A leucine, set between a methionine and a threonine at the end of a helix, marked the site examined here. The target was an AraC/XylS-type helix-turn-helix domain-containing protein from Paenibacillus, and the binder was a nanobody.

Target sequence: MREIQSKYGLQDLICWMDVIIQKWMEQTRKEMGEKKSNKLVEQVKHYVEMNYAEEISFEAIAKGLFVHPKYLSQLFKRVTGENFVSYVNGYRIQRAMELLQSGHYMVYEVSEMTGFRNATYFSQVFKMLTGKSPSEVG

Starting nanobody sequence: QVQLQESGGGLVQAGGSLRLSCAASGNISSPNYMGWYRQAPGKEREFVAAIFQSGVTTYADSVKGRFTISRDNAKNTVYLQMNSLKPEDTAVYYCASNGLQYWGQGTQVTVSS

Computed backbone of the complex, before any changes:
Amino acid sequence: MREIQSKYGLQDLICWMDVIIQKWMEQTRKEMGEKKSNKLVEQVKHYVEMNYAEEISFEAIAKGLFVHPKYLSQLFKRVTGENFVSYVNGYRIQRAMELLQSGHYMVYEVSEMTGFRNATYFSQVFKMLTGKSPSEVG
Amino acid sequence: QVQLQESGGGLVQAGGSLRLSCAASGNISSPNYMGWYRQAPGKEREFVAAIFQSGVTTYADSVKGRFTISRDNAKNTVYLQMNSLKPEDTAVYYCASNGLQYWGQGTQVTVSS
């Protein structure tokens, strides 16, 4: 009787190859998913950079990217570490600081130019992030 | 998940200098905002300095001219260079990022007279 391979040794090899193949497939799938996820988040950030002065609808962004808003919201938080509203406010306050430091604009103008609908809210967020009221800068 | 790790605190004599560091780790891109806050015993936490991704900076009046904030976006790290330290600067210094959603555990700075 010819034995090409031990029954025990062949089964061990097959099981081991299956484990390695499954790990490789999972890692490859994870890496491709991470690249797509980062691309979606960068598209959201770019949209904010181009549109921060206007009313922003997160639902409209998600629709334009062909993803569900809940998925995109969770993805944005996971990748950036902050929710969308907080990200937009941070970007708007950065732009507001630049405008106020220019010396060319009144506080209420900067509030409107940076997309805040409510001057009181603008002042609260501005002070929270910069330590100063807008009037102390402008 | 984002974790903030402060370092560089310690004991220093008045007139001395310290440099604080805060590294952000986890699954984050470069944050738009990083800032320093401090809290002395029995007092409210107060703003110290902040830096935005663009490089725009702002300082509390009490530290302006003595403290300098900077950042290394490639390392997601913010630095606070503290010069001409005064006993009034004694506090726990906290790093914050991402619209103040994340806070470090704080580092003690003690300035002896």
């Amino acid at each position: 009787m010819r034995e090409i391979q031990s029954k025990y040794g062949l089964q061990d090899l097959i099981c081991w190859m299956d484990v390695i193949i499954q790990k490789w497939m999972e890692q490859t799938r994870k890496e491709m998913g991470e690249k797509k996820s980062n691309k979606l988040v960068e598209q959201v950030k770019h949209y904010v950079e181009m549109n921060y002065a206007e009313e922003i609808s997160f639902e409209a962004i998600a629709k334009g990217l062909f993803v569900h808003p809940k998925y995109l919201s969770q993805l944005f938080k996971r990748v950036t570490g902050e929710n969308f509203v907080s990200y937009v406010n941070g970007y708007r306050i950065q732009r507001a600081m630049e405008l106020l430091q220019s010396g060319h604009y009144m506080v209420y103008e900067v509030s409107e130019m940076t997309g805040f609908r409510n001057a009181t809210y603008f002042s609260q967020v501005f002070k929270m992030l910069t330590g100063k009221s807008p009037s102390e800068v402008g | 998940q984002v974790q903030l790790q402060e370092s560089g605190g310690g004991l220093v004599q008045a007139g001395g200098s310290l440099r604080l560091s805060c590294a952000a780790s986890g699954n984050i891109s470069s944050p738009n905002y990083m800032g320093w806050y401090r809290q002395a015993p029995g007092k409210e936490r107060e703003f110290v300095a902040a830096i935005f991704q663009s490089g725009v900076t702002t300082y509390a009046d009490s530290v302006k001219g003595r403290f300098t904030i900077s950042r290394d976006n490639a390392k997601n790290t913010v630095y606070l260079q503290m010069n001409s330290l005064k006993p009034e600067d004694t506090a726990v210094y906290y790093c914050a990022s991402n619209g103040l959603q994340y806070w470090g555990q704080g580092t003690q700075v003690t300035v002896s007279s």

All structures and outcomes were computed, and none was measured in an assay. Residues are numbered sequentially along each chain, not by an antibody scheme. Each variant was compared with the parent, the best design up to that point. The first parent was the starting nanobody, which could not be placed reliably on the target.

The variant carrying N27→V in CDR1 and Q101→Y in CDR3 was predicted to preserve target binding. V27 grazed the target from R78 to G81, while Y101 lay against target N83 and hydrogen-bonded to it. These contacts brought no clear advantage, and the parent was retained.

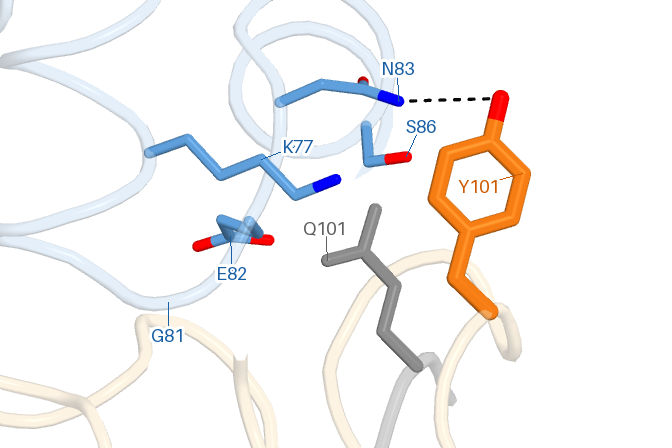
Q101→Y near target N83 and S86, with the old side chain gray, the new one orange and target residues blue. These views use one predicted model apiece and draw its polar contacts as dashes; some don't hold up in repeat predictions, and the text doesn't count them.

In the CDR2 variant S54→H, Y59→Q, predicted recognition of the target was poorer than in the parent. One side chain grew and another lost its aromatic ring, but with no dependable pose, neither could be blamed.

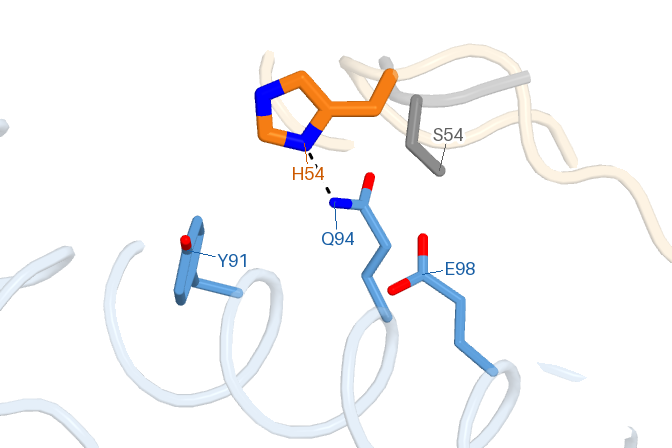
S54→H near target Y91, Q94 and E98.

Relative to the parent, Y33→K in CDR1 with F52→L in CDR2 weakened the predicted association. The pair removed aromatic surface and added a positive charge, though the binding geometry remained uncertain.

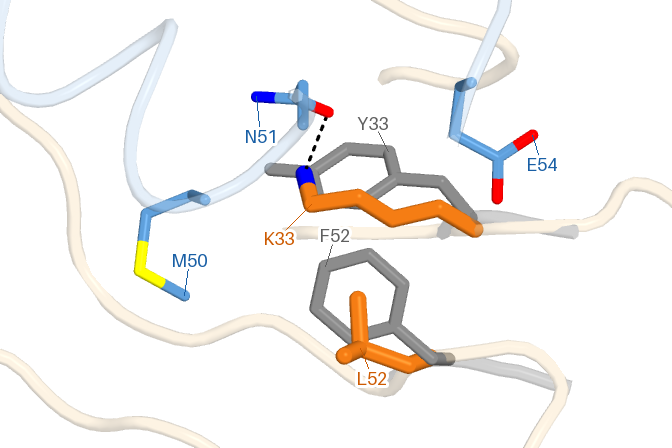
F52→L and Y33→K near target M50, N51 and E54, with the old binder laid onto the new pose.

The single edit S54→T diminished predicted binding. Threonine kept the hydroxyl and added a methyl group, but no trustworthy contacts were available to explain the cost.

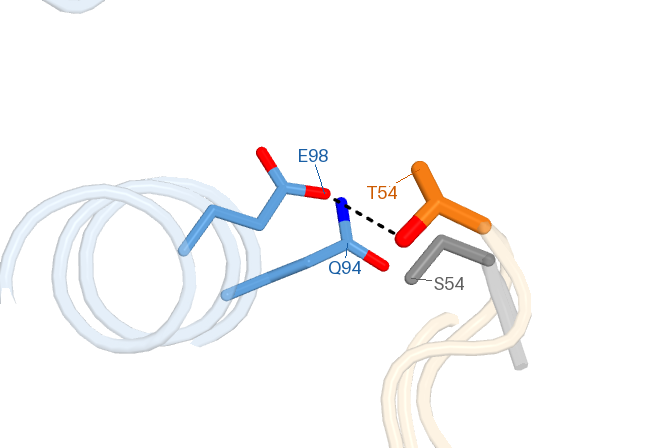
S54→T near target Q94 and E98.

In the Y33→F, Q101→S variant, modelled recognition was poorer than in the parent. CDR1 lost a hydroxyl and a polar CDR3 side chain was shortened, with the pose still unsettled.

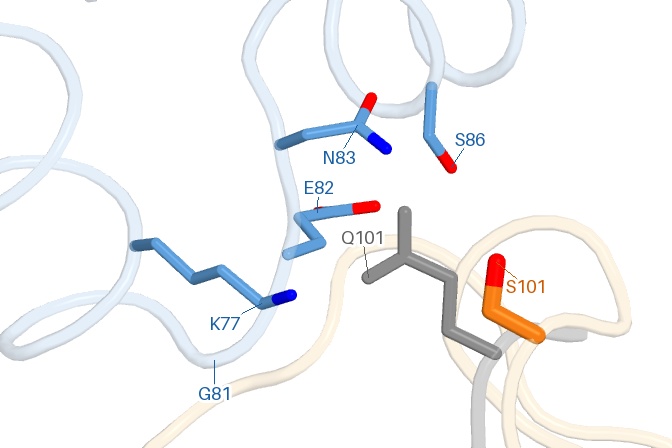
Q101→S near target K77, N83 and S86.

Relative to the parent, I28→L in CDR1 with S54→N did not appreciably alter the predicted association. Each edit kept its position's character, hydrophobic or polar, and the pair yielded no definite interface.

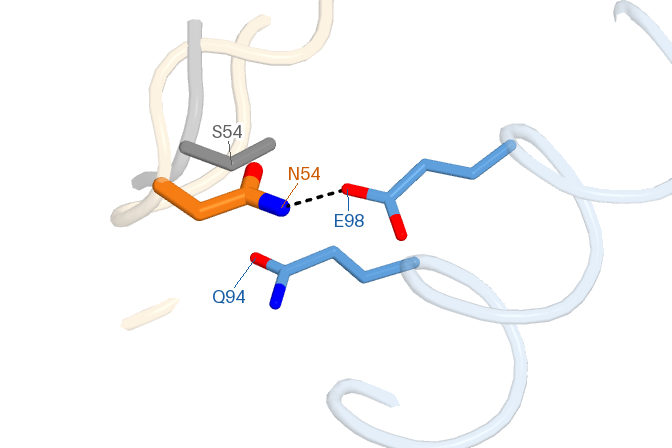
S54→N near target Q94 and E98.

The CDR2 edit T58→N diminished computed binding. A branched side chain gave way to a more polar amide, possibly sacrificing nonpolar surface, although no reliable pose supported that inference.

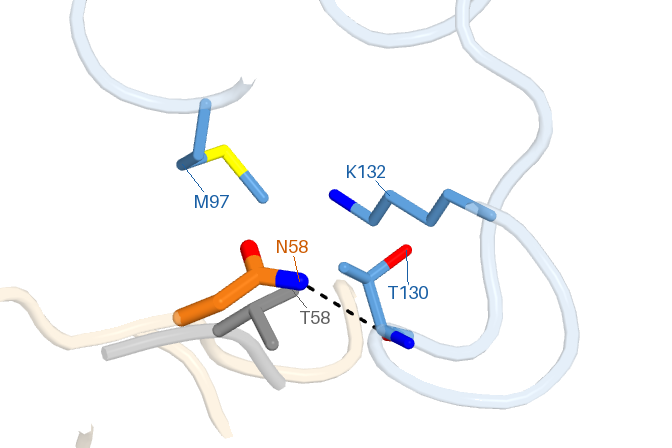
T58→N near target M97, T130 and K132.

In the variant combining S29→N in CDR1 with Y59→W, predicted recognition roughly equalled that of the parent. Both side chains became larger without settling the nanobody on the target.

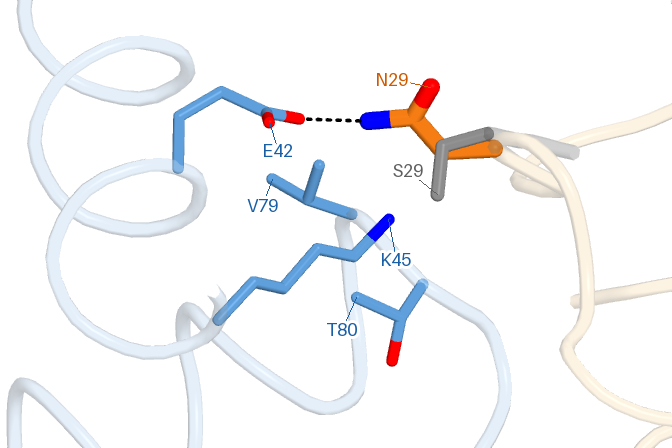
S29→N near target K45, V79 and T80.

Relative to the parent, G99→R in CDR3 weakened the expected association. A long, charged side chain in place of glycine might have crowded or stiffened the loop, but the placement was too doubtful to tell.

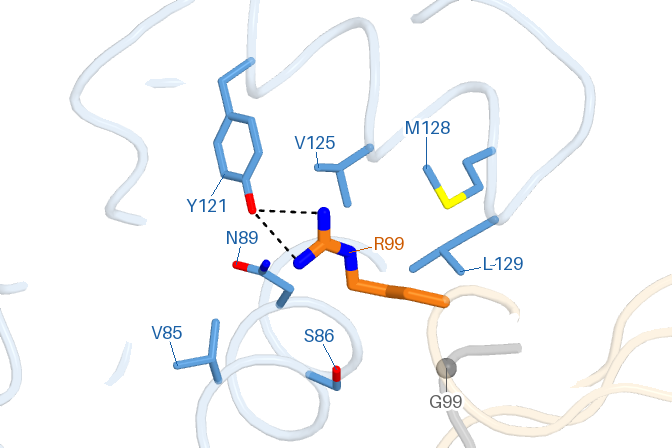
G99→R near target S86, N89, M128 and L129.

The variant carrying F52→I and S54→T showed diminished predicted binding and no secure pose. Since S54→T had been unfavorable alone, the loss could not be assigned to isoleucine.

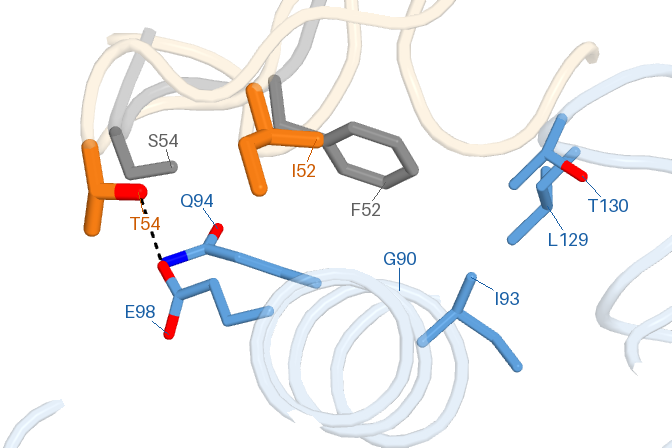
F52→I and S54→T near target I93, Q94, E98 and L129.

In the F52→T variant, computed recognition was poorer than in the parent. Contacts again remained undefined, but this edit stood alone, suggesting that position 52 benefited from a large hydrophobic side chain.

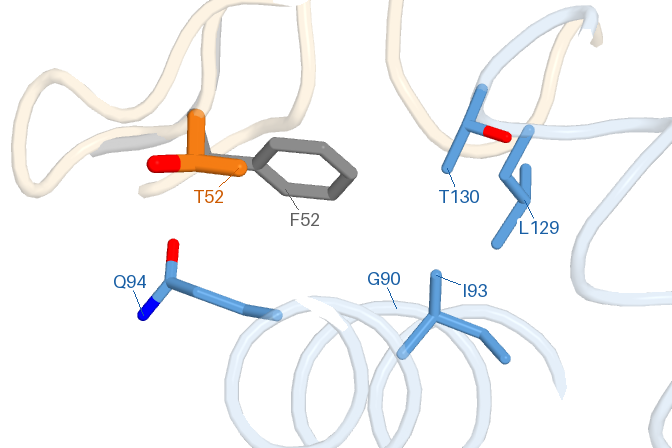
F52→T near target G90, I93, Q94 and L129.

Relative to the parent, Y33→W with F52→L weakened the predicted association, leaving the pose unresolved. Every variant lacking an aromatic ring at position 52 had fared worse, although only F52→T isolated that position. The starting nanobody was still the parent.

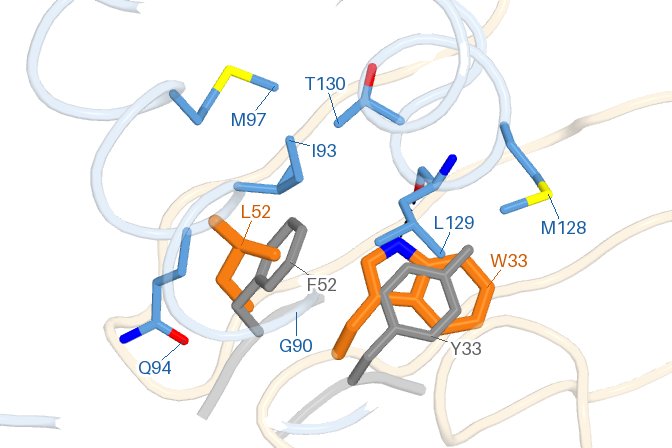
F52→L and Y33→W near target I93, M97 and L129.

The CDR3 edit N98→G enhanced predicted binding. Whereas the parent had no settled position, the variant docked with the backbone of G98 hydrogen-bonded to target S86. Glycine has no side chain and tolerates unusual backbone angles, so it plausibly let the loop approach the target helix more closely. This variant became the parent.

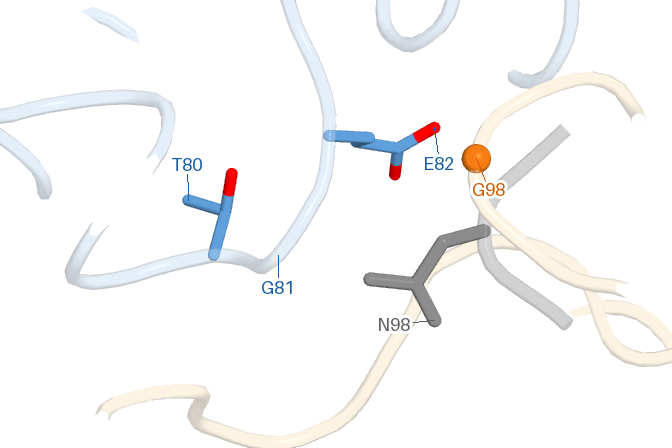
N98→G near target T80, G81 and E82.

In the I28→E, Q101→D variant, predicted recognition was greatly improved over the parent. In CDR1, I28 had rested against target T80 and G81. E28 instead formed a salt bridge with target R78, packed against V79 and made a backbone-to-backbone hydrogen bond with that valine. In CDR3, Q101 had hydrogen-bonded to target N83, and D101 kept this partner while adding S86.

Neighboring contacts changed too. Binder N27 met target G81, P31 met target E82, and the backbone of N32 hydrogen-bonded to E82, while binder S54 lost a bond to the backbone at its contact with target Q94. Carboxylates probably suited this edge of the site because it offered a positive charge and hydrogen-bond donors. Neither edit was tested alone, so they shared the credit, and both were carried forward.

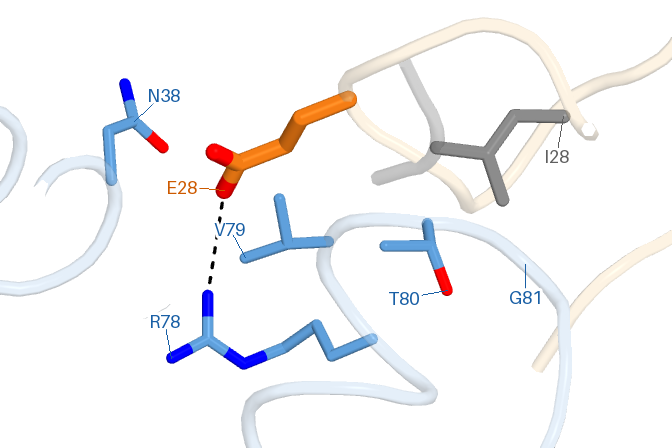
I28→E near target R78, V79, T80 and G81.

Relative to the new parent, Y33→F left the predicted association essentially unaltered. Y33 had packed against target L129 and hydrogen-bonded to its backbone, whereas F33 kept only the packing. The hydroxyl therefore appeared dispensable in this background. The parent, with its tyrosine, was retained.

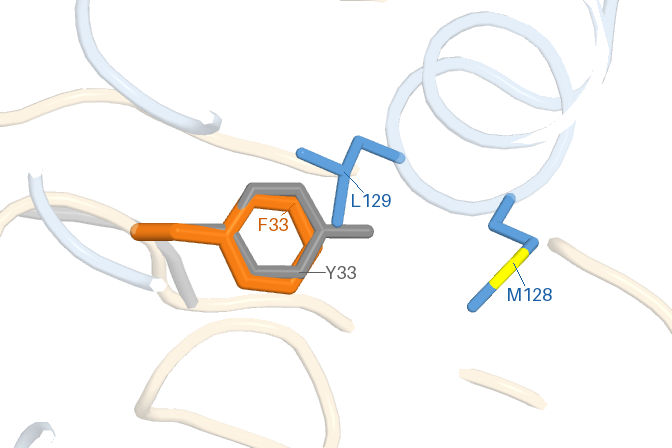
Y33→F near target M128 and L129.

The CDR2 variant carrying F52→W and T58→P showed enhanced predicted binding. F52 had lain against target G90 and Q94. The larger W52 covered I93, Q94, M97 and L129, and donated a hydrogen bond to the backbone of G90, which a phenyl ring cannot do. P58 kept the packing of T58 against target M97 and T130 but gave up its hydrogen bond to the T130 backbone. Binder E28 also gained a backbone-to-backbone bond with target R78.

Broader coverage of a hydrophobic patch was a plausible explanation, consistent with the losses seen with smaller residues at position 52. Proline might also have stiffened CDR2, however, and the two contributions were not separated. Both edits passed into the next parent.

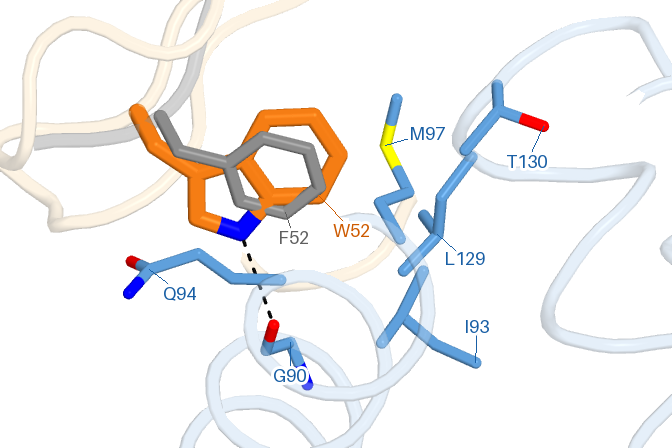
F52→W near target G90, I93, Q94, M97 and L129.

In the S29→G variant, modelled recognition was about equal to that of the parent. S29 had bonded to the backbone of target V79 through both its hydroxyl and its main chain, and G29 kept only the main-chain bond. Binder E28 lost its backbone bond to V79, while binder Y102 gained a hydrogen bond to target K77. The changes may have offset one another, and serine was retained.

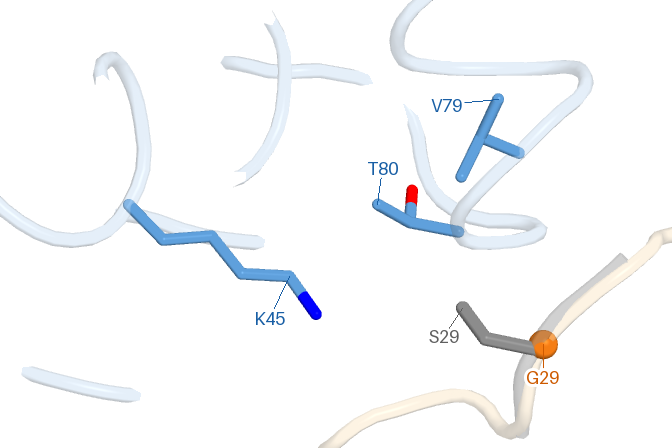
S29→G near target K45, V79 and T80.

Relative to the parent, L100→K in CDR3 did not appreciably alter the predicted association. L100 had packed against target M128 and L129, whereas K100 touched only M128, presumably through the hydrocarbon part of its side chain. A new hydrogen bond from binder S97 to the backbone of target G81 may have compensated. The edit was not carried forward.

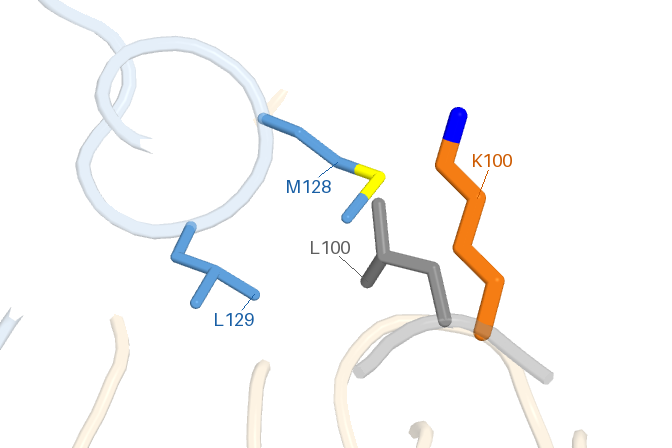
L100→K near target M128 and L129.

The best design overall thus carried I28→E, F52→W, T58→P, N98→G and Q101→D. It had a confidently modelled interface and was predicted to bind far better than the starting nanobody.

Final sequence: QVQLQESGGGLVQAGGSLRLSCAASGNESSPNYMGWYRQAPGKEREFVAAIWQSGVTPYADSVKGRFTISRDNAKNTVYLQMNSLKPEDTAVYYCASGGLDYWGQGTQVTVSS

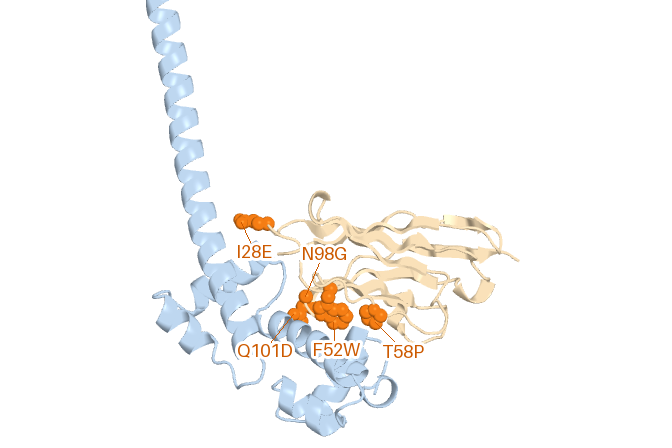
The whole final complex, with the target pale blue, the binder pale orange and side chains that differ from the start as orange spheres.

Taken together, the predictions favored a binder that spanned two kinds of surface. Along the largely polar stretch from target R78 to S86, they favored glycine at binder position 98, whose backbone met S86, and a pair of acidic residues: E28 facing R78, and D101 facing N83 and S86. Backbone hydrogen bonds from CDR1 to target R78, V79 and E82 supported this edge.

Over the hydrophobic patch of target I93, M97 and L129, the predictions favored tryptophan at position 52, together with proline at 58 against M97 and T130. An aromatic ring at 33 covered L129. The framework contributed as well, with F47 against target L129 to G131 and D61 in a salt bridge with target K132, although the like charge of binder K64 lay nearby.

The hydroxyls at positions 29 and 33 and the leucine at 100 could each be replaced with little predicted effect. The edits to avoid were threonine at 52 or 54, asparagine at 58 and arginine at 99, and probably other non-aromatic residues at 52, with the caution that these were judged only in a parent whose pose was uncertain.